# Designing a minibinder for dynein light chain

A tryptophan sits in a loop at one end of the binding site on dynein light chain from Sporadotrichida, a site that also spans several strands and a helix. The binder is a 94-residue miniprotein.

Target sequence: MEASDKKQFTSIKTQIEKIVDDKVDEIFKDYNYDGQNAQEKSNQVAEAIVKEAQQLASKNFKLQAIAMVLNKETSGFHLSASCYWDSTQDGNINKKFDKFETFYVIITLFGISRA

Starting binder: RRPPRKVVIDFRFRIPPGATVYISLVVTLDGDGNPVRVVIPLTANVRARIVIEFDPDDPDVVRIRIRIGNLVIDVVARIDDQGRVRVDVDVRNQ

Co-folded model of the target and the binder:
Amino acid sequence: MEASDKKQFTSIKTQIEKIVDDKVDEIFKDYNYDGQNAQEKSNQVAEAIVKEAQQLASKNFKLQAIAMVLNKETSGFHLSASCYWDSTQDGNINKKFDKFETFYVIITLFGISRA
Amino acid sequence: RRPPRKVVIDFRFRIPPGATVYISLVVTLDGDGNPVRVVIPLTANVRARIVIEFDPDDPDVVRIRIRIGNLVIDVVARIDDQGRVRVDVDVRNQ
Repeated sequence: MEASDKKQFTSIKTQIEKIVDDKVDEIFKDYNYDGQNAQEKSNQVAEAIVKEAQQLASKNFKLQAIAMVLNKETSGFHLSASCYWDSTQDGNINKKFDKFETFYVIITLFGISRA
Repeated sequence: RRPPRKVVIDFRFRIPPGATVYISLVVTLDGDGNPVRVVIPLTANVRARIVIEFDPDDPDVVRIRIRIGNLVIDVVARIDDQGRVRVDVDVRNQ
């Protein structure tokens, strides 16, 4: 396999998306929104995603993950990203998890090539 | 010489009175998985902007600027000569 193929974020994107899905399911199992521990939950999921995704990223990518846990009473939420990067190498993942009764989880992750 | 890579993230939301929303940001500097964590609490209807900037001439440094209203937080994270993560934080109103 050519080294340039390994330096494209798209080559690991699907695997990282699965990591995101799995970590959200694991960490938020049995969680109901509680403003006093939402910070810890958002920290836990962001760190867990990066820790496992880093094995795929190896020396090829710097990772940046943003996690938010939003009470479903929150309204008017809008997140947008502008990326000044190399679209042939760099990439992102943006997921909103709406399946929980009392809260949303928002995960945004960027992979920036180290090359 | 390559231009700096940059990610700009804009947030807007209506936060219920008495509620706090936390933005948890985790950034890696190297392949060893030594993350830098930044947590931003928001308690009002705000617009927030996070800029993450990568220096092509210094791959061990990440610069993060966070703007919430008039509040500006600058974070410079780097790997020192001992391989440890160092974080410098500056907070100011503009």

All structures and binding effects here come from computation, not experiment.

The binder's first strand pairs with the target strand running from H78 to Y84, and its second pairs with L63 to A67. Each design mutates the reference, the best binder so far, beginning with the starting sequence.

## 1. F54H

What does histidine do in the binder's fourth strand?

Result: The design is predicted to bind much more weakly. F54 rests against the target's K62, Q64 and I112, whereas the mutant cannot be placed reliably on the target. A smaller, more polar ring probably suits this patch poorly.

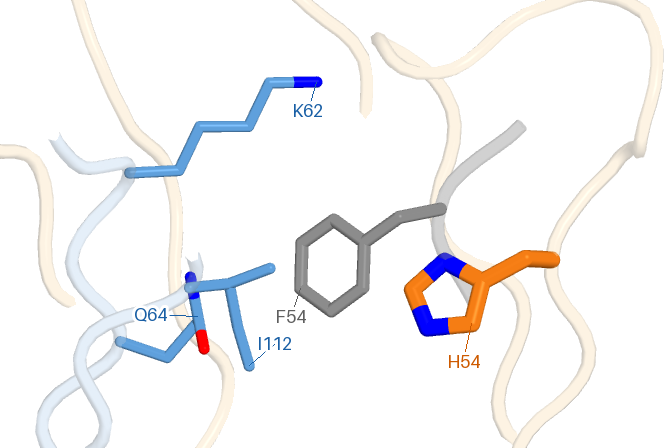
F54H overlaid on the reference pose near target K62, Q64 and I112, with the old side chain gray, the new one orange and target residues blue. Only one of the repeated predictions is pictured each time, with dashes for its possible hydrogen bonds; the text counts only contacts that most of the models share.

## 2. L25A

How does alanine fare in the second strand?

Result: Predicted binding is much weaker. Leucine lies against the target's I66, while alanine only grazes A65 and I66. Binder F11 also loses I66, suggesting that the shorter side chain loosens a hydrophobic cluster.

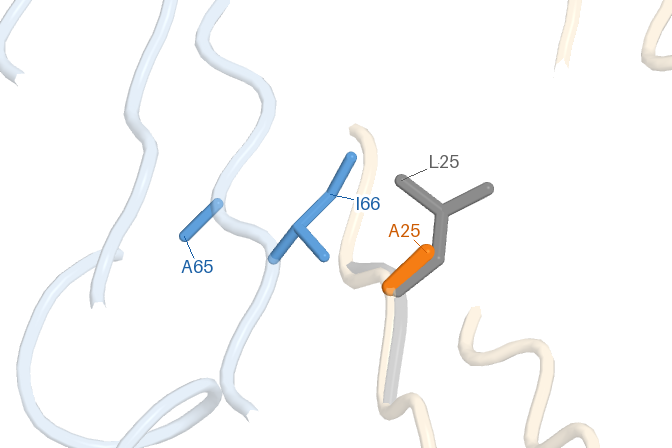
L25A beside target A65 and I66.

## 3. V27H

What happens with histidine further along that strand?

Result: This design is predicted to bind more weakly. Histidine keeps valine's contact with target Q64, adds a hydrogen bond to it and reaches K62. However, binder I9 and F11 lose target I66, and binder P16 loses T74. The ring may gain locally by disturbing the wider fit.

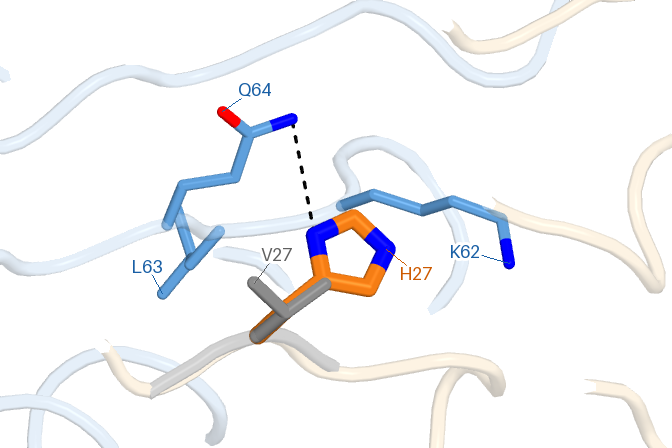
V27H beside target K62, L63 and Q64.

## 4. V21P + L71R

What follows from proline in the second strand and arginine in the sixth?

Result: Weaker binding is predicted. Proline touches target L70 as valine does, and neither residue at binder position 71 holds a steady target contact. Binder T28 loses its hydrogen bond to target Q54. Either mutation could strain the fold, but their effects cannot be separated.

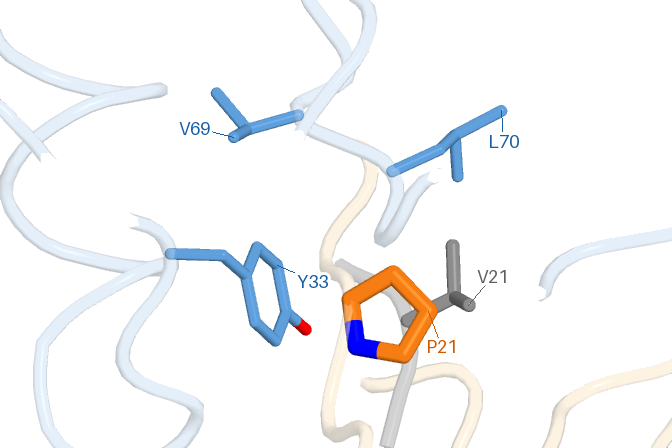
V21P near target Y33, V69 and L70.

## 5. R14M + V21I + V61K

How do these mutations in the first, second and fifth strands combine?

Result: The combination is predicted to bind far more weakly, and no dependable complex emerges. In the reference, R14 pairs its backbone with target S75, V21 touches L70, and V61 brushes K62. Lysine near that target lysine might be repelled, but no single mutation can be blamed.

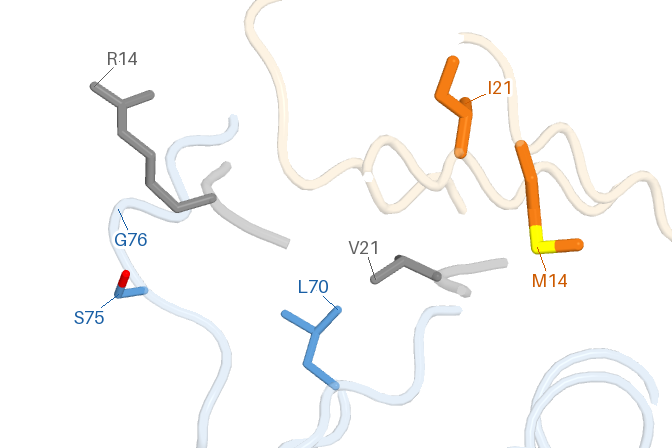
R14M and V21I overlaid on the reference pose near target L70, S75 and G76.

## 6. V8I + F13P + S24T

What comes of changing both paired strands together?

Result: This design is predicted to bind more tightly and becomes the reference. I8 keeps its backbone pairing with target S82 and its contact with Y84, and P13 still meets F77. T24 retains serine's hydrogen bonds to target S42 and N43 while also reaching A46. Its extra methyl group may help, though the gain belongs to the mutations jointly.

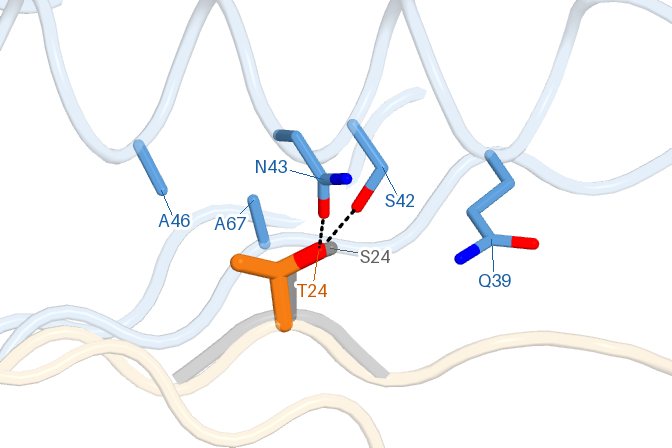
S24T among target Q39, S42, N43, A46 and A67.

## 7. V7I + R37M

What do isoleucine in the first strand and methionine in the third do?

Result: Predicted binding tightens, and both mutations carry forward. Position 7 keeps target F110 and trades C83 for I112. M37 still touches target N43 but gives up arginine's salt bridge to E47. Binder R2 and R5 also lose hydrogen bonds to the target's tail. Better hydrophobic filling may outweigh these losses, but neither mutation is tested alone.

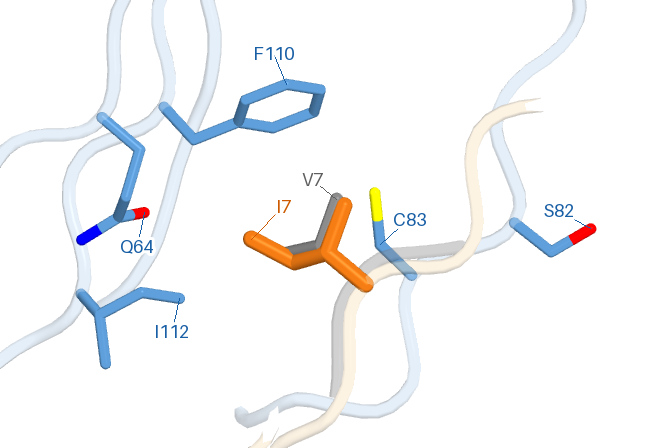
V7I near target Q64, S82, C83, F110 and I112.

## 8. G31N

How does asparagine behave in the loop after the second strand?

Result: The design is predicted to bind about as well, so the reference stays. Glycine's backbone hydrogen bond to target Q54 gives way to glancing contacts with Q54 and R114. That bond appears to contribute little.

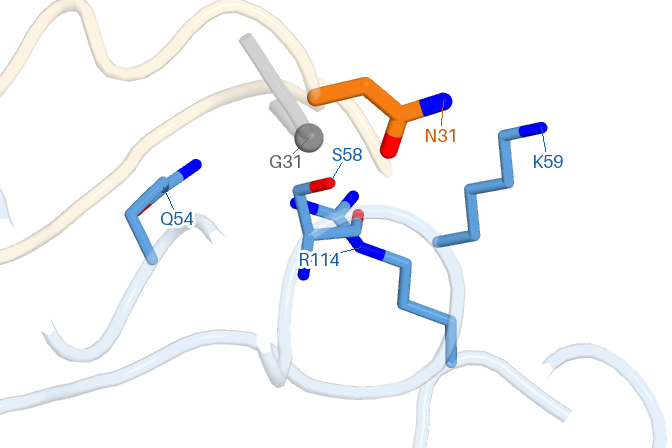
G31N near target Q54, S58, K59 and R114.

## 9. L25F

What is the effect of an aromatic ring at position 25?

Result: The mutant is predicted to bind more weakly. Phenylalanine keeps target I66 and adds Q64, while binder T24 gains a hydrogen bond to the backbone of target N43. These gains do not explain the decline. Together with L25A, it suggests that leucine's size and shape suit this space.

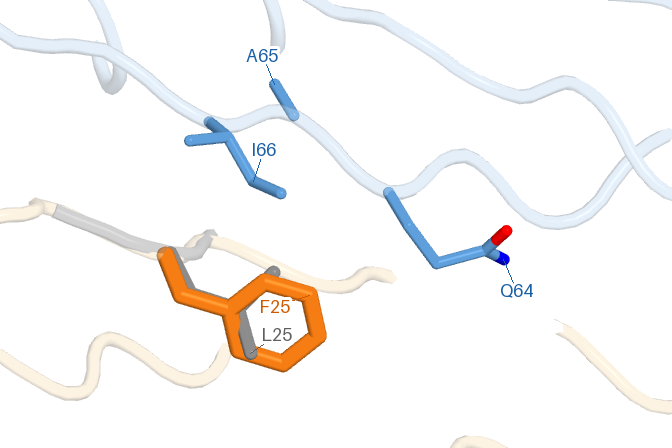
L25F beside target Q64, A65 and I66.

## 10. T28V

What happens when a methyl replaces this second-strand hydroxyl?

Result: Binding is predicted to weaken. Valine keeps the backbone pairing with target L63, still touches Q54 and adds V50. It cannot make threonine's side-chain hydrogen bond to the L63 backbone, which is the likely cost.

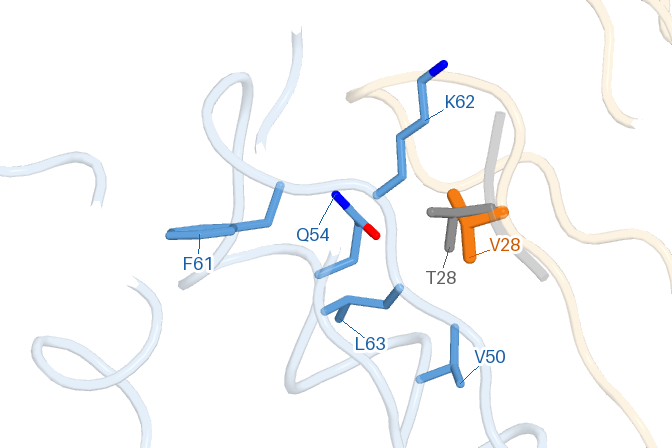
T28V among target V50, Q54, F61, K62 and L63.

## 11. V26W

How does tryptophan fare facing the target's helix?

Result: It is predicted to bind more weakly than the reference. Valine nestles against target A46 and V50, whereas tryptophan trades A46 for E47, keeping the backbone pairing with A65. Binder R2 and T28 gain contacts, but the bulky ring probably fits less snugly against the helix.

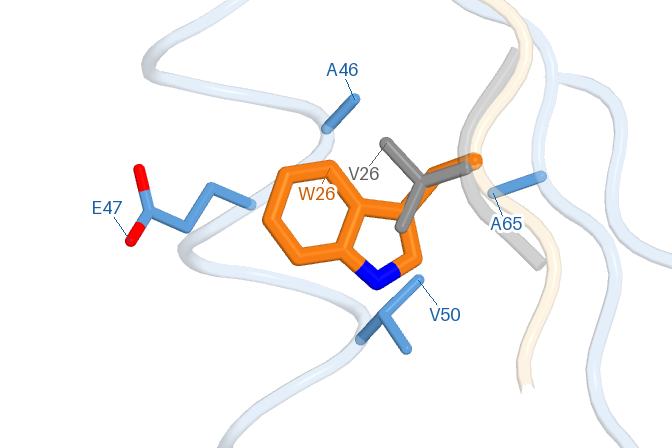
V26W beside target A46, E47, V50 and A65.

## 12. G33Y

What does tyrosine do in the loop after the second strand?

Result: Predicted binding is essentially unchanged, and the mutation is not kept. Glycine only skims target Q54. Tyrosine lies against V50 and K51 and hydrogen-bonds to the E47 backbone, while binder T28 regains its bond to Q54. Losing glycine's backbone freedom may offset these additions.

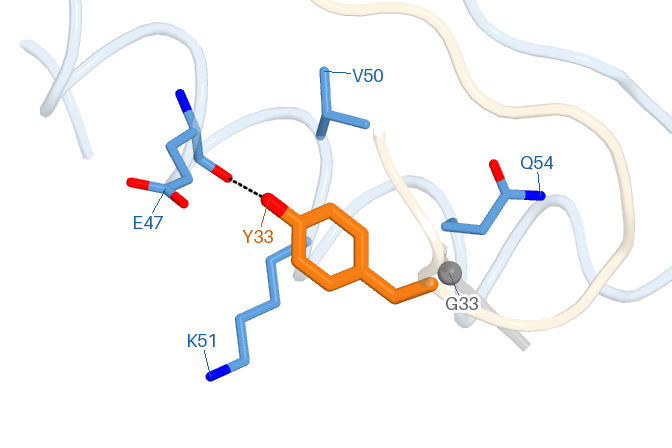
G33Y near target E47, V50, K51 and Q54.

## 13. I8G + T24F

What follows from glycine in the first strand and phenylalanine in the second?

Result: The pair is predicted to bind much more weakly. Both positions keep their backbone pairing, but G8 and binder K6 lose contact with target Y84. F24 reaches target Q39 while losing A46 and the hydrogen bonds to S42 and N43. Either set of losses could matter, and new polar contacts from binder T28 and D60 evidently do not compensate.

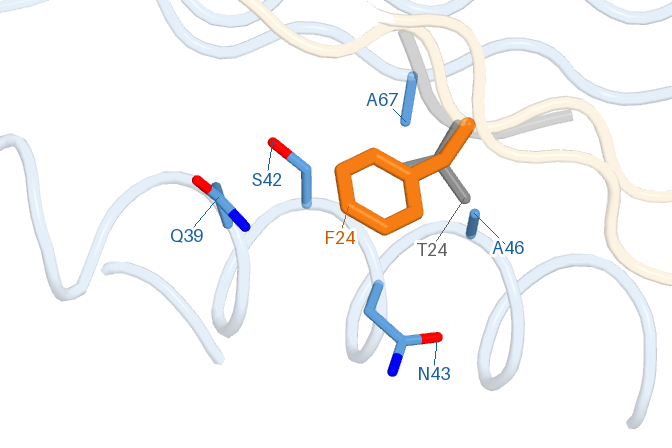
T24F among target Q39, S42, N43, A46 and A67.

## 14. R5K

How does lysine compare with arginine at the start of the first strand?

Result: The lysine design is predicted to bind more tightly and becomes the reference. It keeps the contact with target W85 and the salt bridge to D90, but loses I112 and the hydrogen bond to Q89. Binder I7 now reaches W85, D30 meets target R114, and G31 pairs with S58. The slimmer side chain may let the binder settle closer.

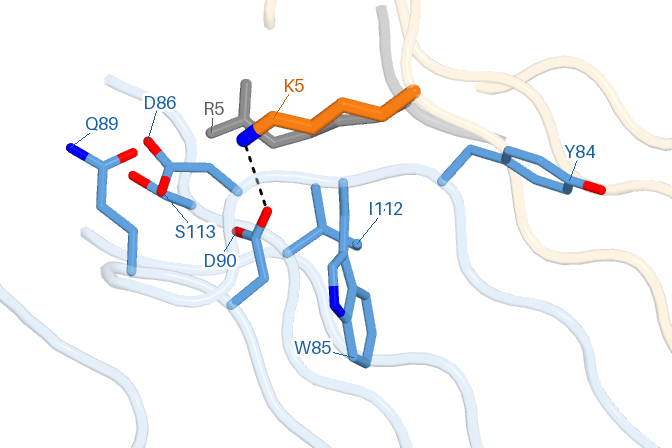
R5K near target Y84, W85, D86, Q89, D90, I112 and S113.

## 15. F11G + V21T

What happens with glycine in the first strand and threonine in the second?

Result: Little change in binding is predicted, so the reference stands. F11 contacts target I66, M68, F77 and L79, whereas glycine only brushes F77, H78 and L79. Position 21 shifts from target L70 to F77, which binder I23 also reaches. This repacking may make up for the missing ring.

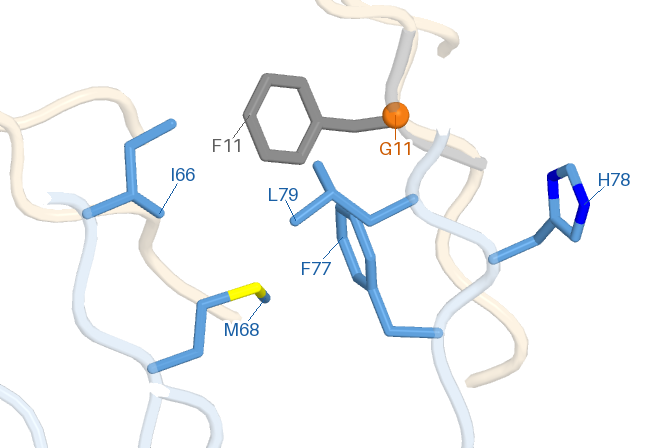
F11G near target I66, M68, F77, H78 and L79.

## 16. I23Y + L29F

How do aromatic residues in the second strand and the following loop fare?

Result: Predicted binding falls sharply. Y23 keeps target M68, adds I66 and makes a backbone hydrogen bond to Q39. F29 loses leucine's backbone bond to R114, only skimming it and K62. Binder Y22 and T24 gain contacts, but K5, I7 and F11 lose their packing against target D90, W85 and I66, respectively. Either ring could be shifting the binder.

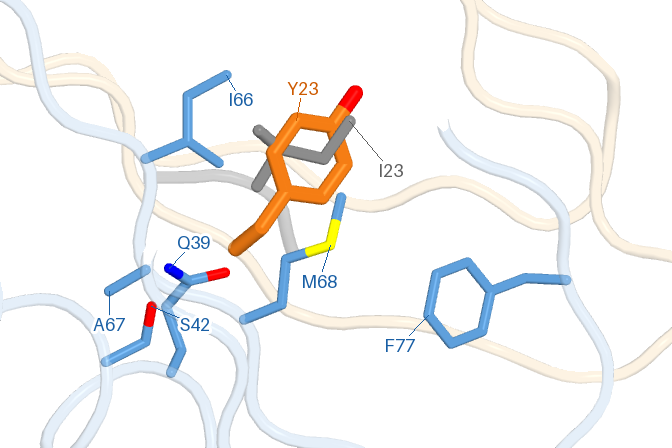
I23Y among target Q39, S42, I66, A67, M68 and F77.

## 17. R12F

What does phenylalanine do opposite the target's H78?

Result: The design is predicted to bind comparably and is not adopted. Both residues pair with the H78 backbone, and phenylalanine adds side-chain contact. This position seems to work mainly through its backbone.

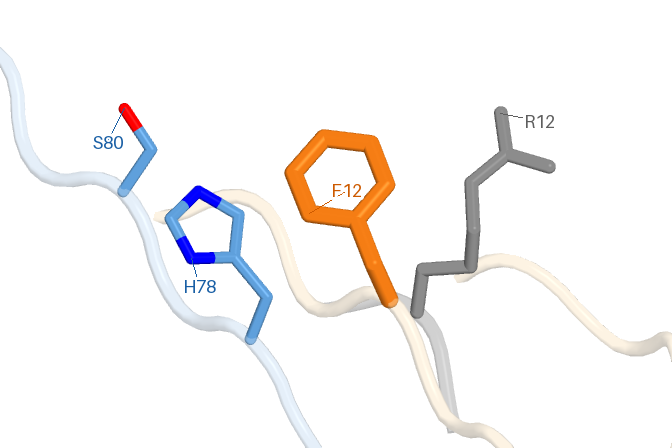
R12F beside target H78 and S80.

## The best design and what the target wants

Design 14 is the best overall. It carries R5K + V7I + V8I + F13P + S24T + R37M and is predicted to bind far more tightly than the starting binder.

Final binder: RRPPKKIIIDFRPRIPPGATVYITLVVTLDGDGNPVMVVIPLTANVRARIVIEFDPDDPDVVRIRIRIGNLVIDVVARIDDQGRVRVDVDVRNQ

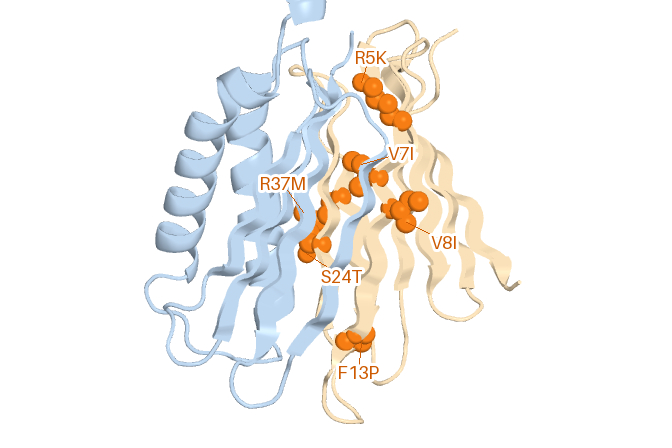
The final complex, with the target pale blue, the binder pale orange and side chains that differ from the start as orange spheres.

The predictions favor a binder that pairs a strand with each exposed target edge, through binder positions 6, 8, 10, 12 and 14 on one side and 24, 26 and 28 on the other.

Between the edges, they favor well-fitted hydrophobic side chains: leucine at 25 against target I66, valine at 27 against Q64, and phenylalanine at 54 against K62, Q64 and I112. The best design also sets I7 and I9 against target F110, and I8 against Y84.

Along the target's helix, compact residues do best: valine at 26, threonine at 28 to bond with the L63 backbone, and probably a small hydroxyl-bearing residue at 24 for S42 and N43. Beside target W85 and D90, lysine is preferred to arginine at position 5.

The predictions argue against histidine at 27 or 54, alanine or phenylalanine at 25, tryptophan at 26 and valine at 28. Positions 12, 31 and 33 tolerate the mutations tried, as do 11 and 21 when changed together. Extra contacts alone do not ensure tighter predicted binding.